Mutating a helical minibinder against a bacterial HEPN domain-containing protein

The surface that the binder covered on this bacterial HEPN domain-containing protein was mostly helical, with leucine, cysteine and aromatic side chains lying among acidic ones. The binder, 80 residues long, laid two helices across it. All structures and binding outcomes described here were computed, and none was measured.

Target sequence: MNQKDACLFALDRAKLFENSGHRTRFKELMDCYNHFPFFTNGLCKCMYLSAWDEPHFCIMLEMLTDLSLGKEATTDDMRENGDVLADKQEDGEYYVYQLSNAFLDNTSFHLDESVNLEPEFRYIIDRALAAAEVIDSSLSLEIP

Starting binder: MSDDEDLDAEEAEEIVADAREELAETLDEVRERRRNRANGDDRERKEQFPRDRRELIRALRRYIAALEAQDEVEEEEDDD

In silico complex, binder last:
Amino acid sequence: MNQKDACLFALDRAKLFENSGHRTRFKELMDCYNHFPFFTNGLCKCMYLSAWDEPHFCIMLEMLTDLSLGKEATTDDMRENGDVLADKQEDGEYYVYQLSNAFLDNTSFHLDESVNLEPEFRYIIDRALAAAEVIDSSLSLEIP
Amino acid sequence: MSDDEDLDAEEAEEIVADAREELAETLDEVRERRRNRANGDDRERKEQFPRDRRELIRALRRYIAALEAQDEVEEEEDDD
Repeated sequence: MNQKDACLFALDRAKLFENSGHRTRFKELMDCYNHFPFFTNGLCKCMYLSAWDEPHFCIMLEMLTDLSLGKEATTDDMRENGDVLADKQEDGEYYVYQLSNAFLDNTSFHLDESVNLEPEFRYIIDRALAAAEVIDSSLSLEIP
Repeated sequence: MSDDEDLDAEEAEEIVADAREELAETLDEVRERRRNRANGDDRERKEQFPRDRRELIRALRRYIAALEAQDEVEEEEDDD
């Protein structure tokens, strides 16, 4: 059994896909990119996060395509795309972008309790953090 | 060998190079269209997202298939 199928199965069992569209977009990214050398648990978490809707999915797809072509294989390129998301002038988008950076950098993410977020963004962030734990336990990349 | 050996290593490399070039061109076009449409009509932007996604996914799947075919050819030649 390959690791991408195990990851999808674990997320399904945890009921972490919000709808069939979310699952379909995540699966498509996984099908395309799981065998590239730049694939990491952190990137998989960002794939889950971006698959939430079409605009974020399309931005992630463009960025991953750029990585697959070997032109720009750094997290700085992904951060620049996050700046595009922040241009929507919603504070929640900025924190979603910061979460994606934390996933890519394998660093802790802490949302200051004083931050005033709309409930939908706090929900998305909480779900992505839960999915991150599932991904870490189902997508172990300890290769012999 | 069998009918699945339509490709040699040189042909596989050429197919990968062609698919890679098409993917790079498609990516450039999608980025340019998104840049130009940031100032455009919301209706046009919403209709363009699905088209751009489909074009990019199609080119990407072609590139990945070419890479997988190349890997299979290389494994057969390592038998030597």

At the start, the binder's first helix set Leu23 and Leu27 against target Thr65 and formed salt bridges from Arg31 and Arg34 to target Asp66 and Glu62. Its second helix ran past target Phe57, Leu61, Cys32 and Phe36. Each trial was made on the parent, meaning the best design so far, and compared with it.

The first trial combined L60S and Y63F, which probably left the binder holding the target more tightly. Binder Leu60 had rested on target Cys32 and Tyr33, whereas the small serine hydrogen-bonded to Tyr33. Phe63, lacking the tyrosine hydroxyl, settled against target Ser68, which Tyr63 had only grazed. Either change could have helped, and both were carried forward.

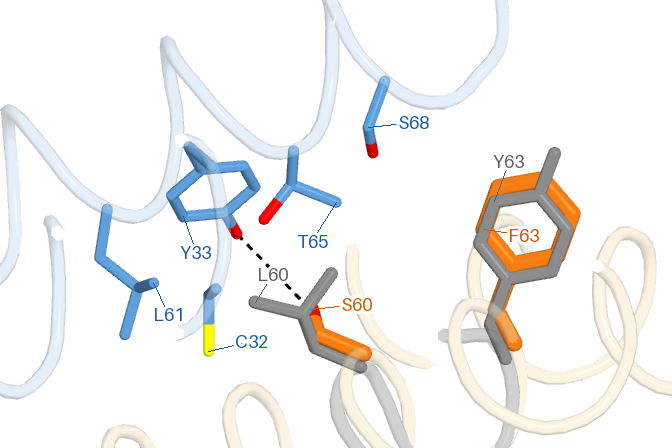
L60S and Y63F near target Cys32, Tyr33 and Ser68, with old side chains gray, new ones orange and target residues blue. Only one of the repeated predictions is pictured each time, with dashes for its possible hydrogen bonds; the description keeps to bonds found in a majority of the models.

For L56K with F63L, the predicted consequence was a large loss. In the parent's second helix, Leu56 lay on target Leu61 and Phe63 on target Ser68, but the variant could not be placed reliably. A charge against a leucine and the removal of an aromatic ring were both plausible causes.

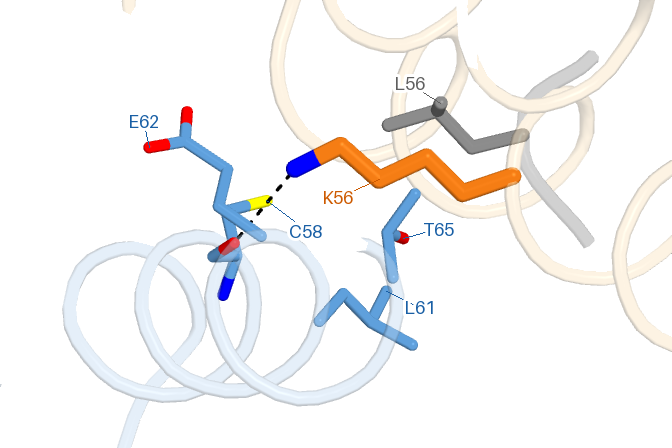
L56K with target Cys58, Leu61, Glu62 and Thr65.

L23Y with R34Y, both in the first helix, was predicted to be strongly affinity-reducing. Leu23 had fitted against target Thr65 and Leu69, and Arg34 had paired with target Glu62. No dependable complex emerged, perhaps because one tyrosine was too bulky or because the other could not replace a salt bridge.

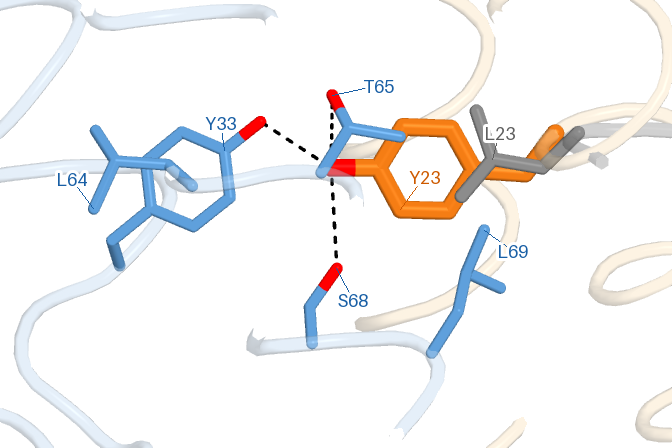
L23Y with target Thr65, Ser68 and Leu69.

P50S with E68L, both in the second helix, probably tightened binding a great deal. Binder Glu68 had made no lasting contact, while leucine there leaned on target Asp31, so the mutation may have relieved repulsion between acids as well as adding packing. Neither proline nor serine at 50 engaged the target steadily, although removing proline may have eased the helix. The binder shifted, bringing Arg53 and Leu56 onto target Cys58 and giving up the hydrogen bond from Arg20 to the target's Leu69 backbone. The two mutations, inseparable in their effects, entered the parent together.

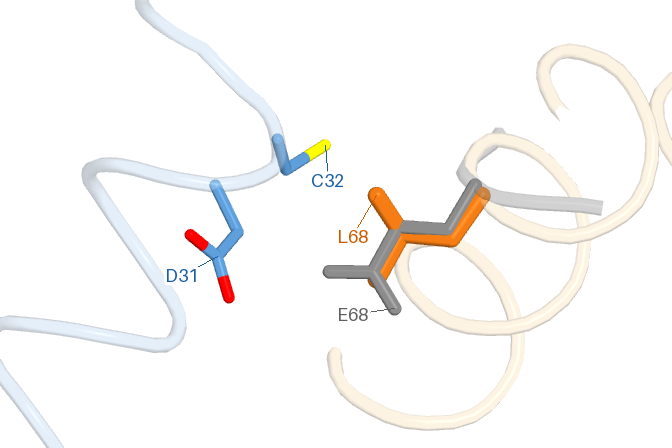
E68L with target Asp31 and Cys32, the old binder overlaid on the new pose.

R31Q brought a computed loss in complex formation. Binder Arg31 had by now bridged to both Glu62 and Asp66 of the target, but the shorter, neutral glutamine only brushed Asp66. This acidic patch appeared to need a positive charge, and arginine stayed.

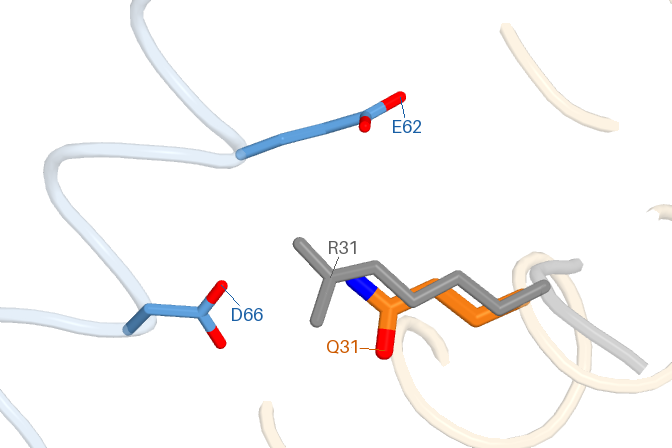
R31Q with target Glu62 and Asp66.

R61K with F63V fell in the strongly affinity-reducing class of predictions. Binder Arg61 had lain along target Glu28 and formed a salt bridge with it, while Phe63 was only lightly touching target Tyr33 and Ser68. The variant had no trustworthy placement. Since lysine kept the charge, the cause may have been the missing guanidinium group, the missing ring, or valine's poor helix propensity.

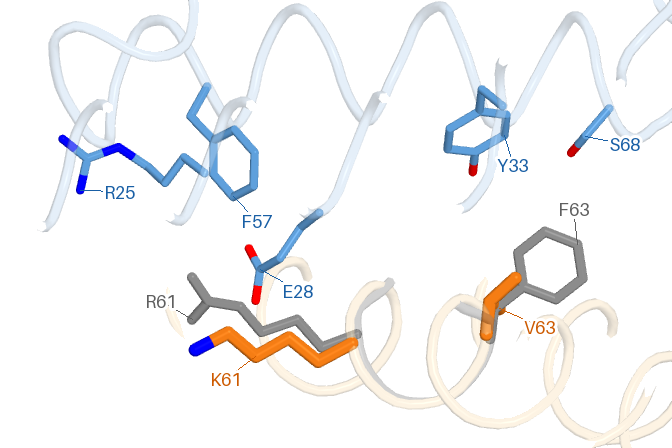
R61K and F63V, overlaid on the earlier pose, with target Glu28, Tyr33, Phe57 and Ser68.

L23Q with I57K probably left the binder gripping far less tightly. Leu23 had contacted target Thr65, and Ile57 had nestled against target Glu54, Phe57 and Cys58. Both mutations put polar groups where hydrocarbon had packed, which might explain why no convincing complex was found.

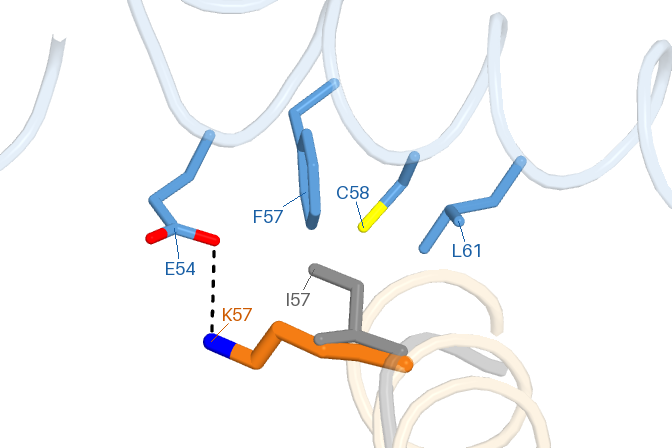
I57K with target Glu54, Phe57, Cys58 and Leu61.

The modelled consequence of R61H was a large loss. Histidine, shorter than arginine and mostly uncharged, gave up the salt bridge to target Glu28 and touched Cys32 instead. The binder moved, with Arg53 taking over Glu28 and Leu56 leaving target Cys58 and Glu62. Arg61 therefore seemed to help fix the position of the second helix.

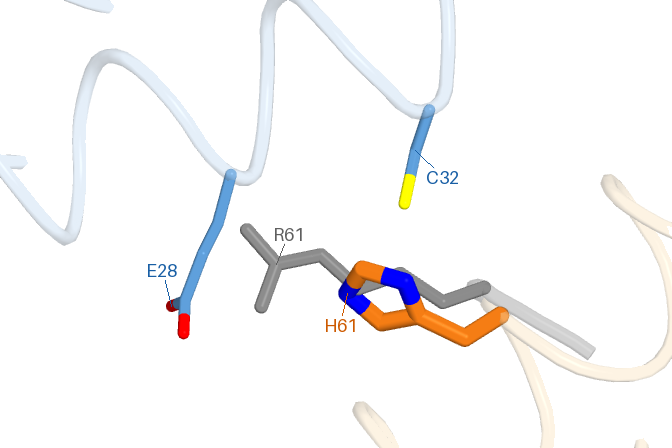
R61H with target Glu28 and Cys32, the old binder overlaid on the new pose.

L67V was predicted to be affinity-enhancing. Binder Leu67 had reached target Cys32 and Phe36, while valine kept only Cys32. Elsewhere, Phe63 packed against target Tyr33, Ala24 met target Leu69, and Arg31 added a salt bridge to target Asp77, although Ile64 left Tyr33. The smaller side chain may have let both helices seat better, and Val67 joined the parent.

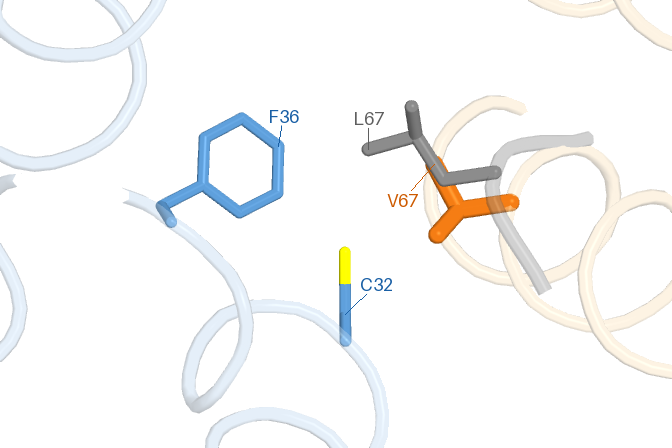
L67V with target Cys32 and Phe36.

I57L with I64K probably weakened binding greatly. Binder residue 57 moved from target Glu54 and Phe57 to Glu28 and Leu61. Ile64 had covered target Glu28 and Cys32, whereas lysine lay along Cys32 and His35 and hydrogen-bonded to the Asp31 backbone. The binder slid and Arg31 lost target Asp77, but this trial could not apportion the blame.

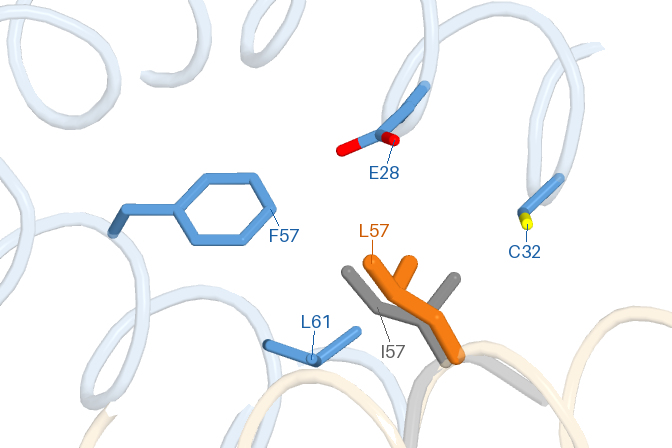
I57L with target Glu28, Cys32, Phe57 and Leu61, the old binder overlaid on the new pose.

For R51Q with I64K, the expected effect was a large loss. Binder position 51 had no persistent contact in either form. Lys64 left target Glu28 and hydrogen-bonded to Asn34 and the Asp31 backbone, while the displaced binder lost the hold of Arg53 on target Glu54 and Pro55. Suspicion fell on the lysine, the mutation at the interface.

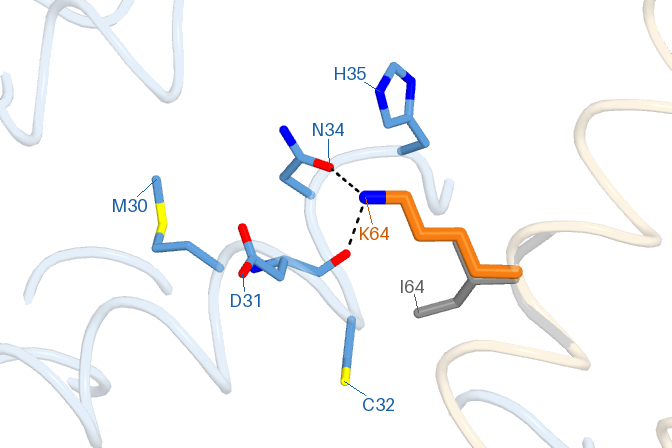
I64K with target Asp31, Cys32, Asn34 and His35, the old binder overlaid on the new pose.

I57L alone was classed by prediction as strongly affinity-reducing. Leucine kept target Phe57 but exchanged Glu54 for Glu28 and Leu61, and the shift cost binder Ala24 its contact with target Leu69 and Arg31 its bridge to Asp77. The two side chains are isomers, so the site apparently depended on isoleucine's beta-branched shape as well as its hydrophobicity.

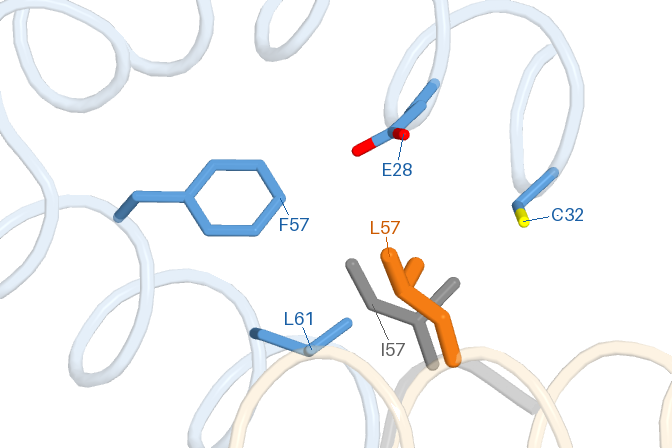
I57L with target Glu28, Cys32, Phe57 and Leu61, the old binder overlaid on the new pose.

A17E with I57L probably left binding much weaker. Position 17, in the first helix, made no regular contact as either residue. Leu57 again turned to target Glu28 and Leu61, and the Asp77 salt bridge again broke, so the leucine seemed sufficient to explain the result.

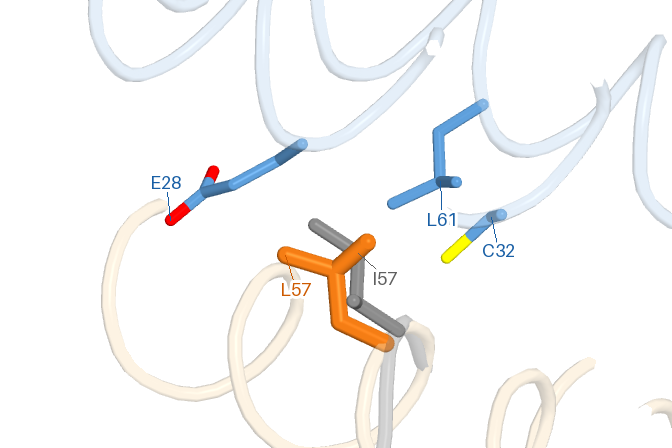
I57L with target Glu28, Cys32 and Leu61, the old binder overlaid on the new pose.

D71E made essentially no difference to predicted complex formation. Late in the second helix, Asp71 had skimmed target Asp31 and His35, and the longer glutamate also skimmed Cys32. The charge was unchanged and the contacts stayed marginal, and the parent was retained.

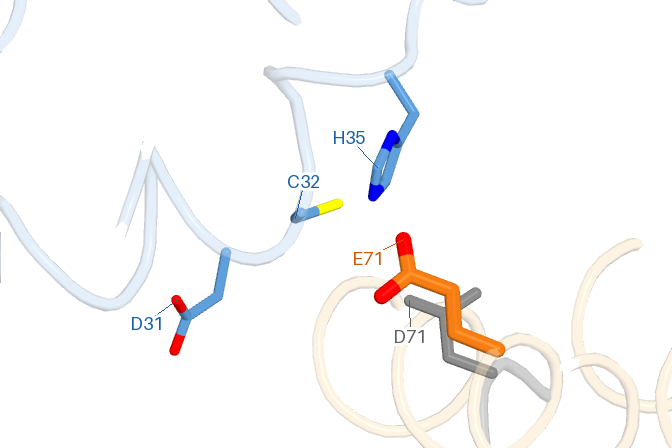
D71E with target Asp31, Cys32 and His35.

I64K alone was computed to be strongly affinity-reducing. Lysine again traded packing on target Glu28 for hydrogen bonds to Asn34 and the Asp31 backbone. The binder shifted, pulling Arg53 off target Glu54 and Pro55, and Leu56 off Cys58. The new hydrogen bonds apparently could not make up for losing a compact nonpolar side chain over Cys32.

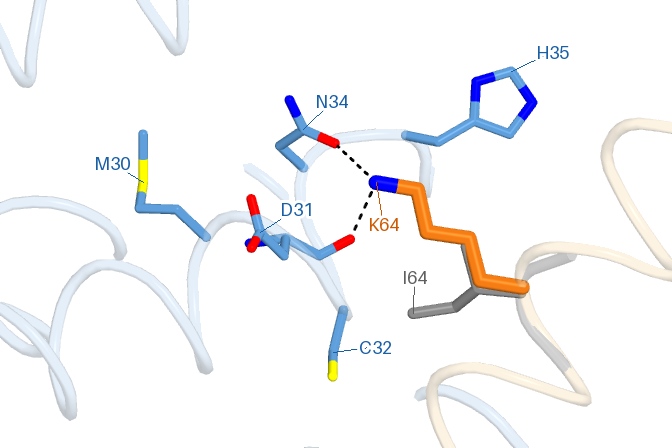
I64K with target Asp31, Cys32, Asn34 and His35, the old binder overlaid on the new pose.

D80S probably left the binder holding on just as tightly. Neither residue at this position, in the binder's terminal loop, kept in touch with the target, and the mutation was not adopted.

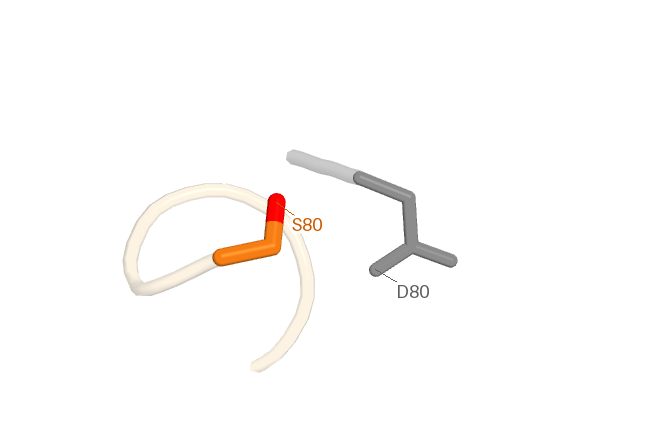
D80S, the old binder overlaid on the new pose, with no target residue near enough to draw.

The best design overall was thus the L67V variant, which also carried P50S, L60S, Y63F and E68L. It was predicted to bind far better than the starting design, with a confidently modelled interface.

Final binder: MSDDEDLDAEEAEEIVADAREELAETLDEVRERRRNRANGDDRERKEQFSRDRRELIRASRRFIAAVLAQDEVEEEEDDD

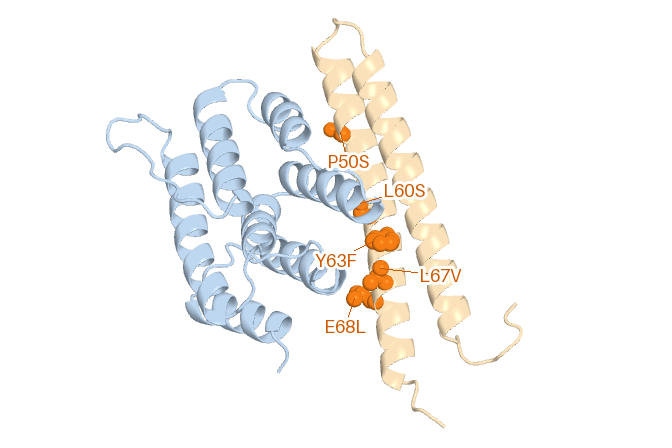
The final complex, with the target pale blue, the binder pale orange and the side chains changed from the start as orange spheres.

The predictions favored a binder that met this target's acids with arginines: Arg31 against Glu62, Asp66 and Asp77, and Arg61 against Glu28. Between these, they favored closely fitted nonpolar side chains, with Ile57 on target Glu54 and Phe57, Ile64 on Glu28 and Cys32, and valine rather than leucine at 67. Support was less direct for binder Leu23 on Thr65, Arg34 on Glu62, Leu56 on Cys58, a small Ser60 by Leu61, Phe63 against Tyr33 and Phe36, and Leu68 by Asp31, because these were only changed in pairs. The changes to avoid were removing the charge at binder position 31 or 61, putting lysine at 64, and replacing Ile57, even with leucine.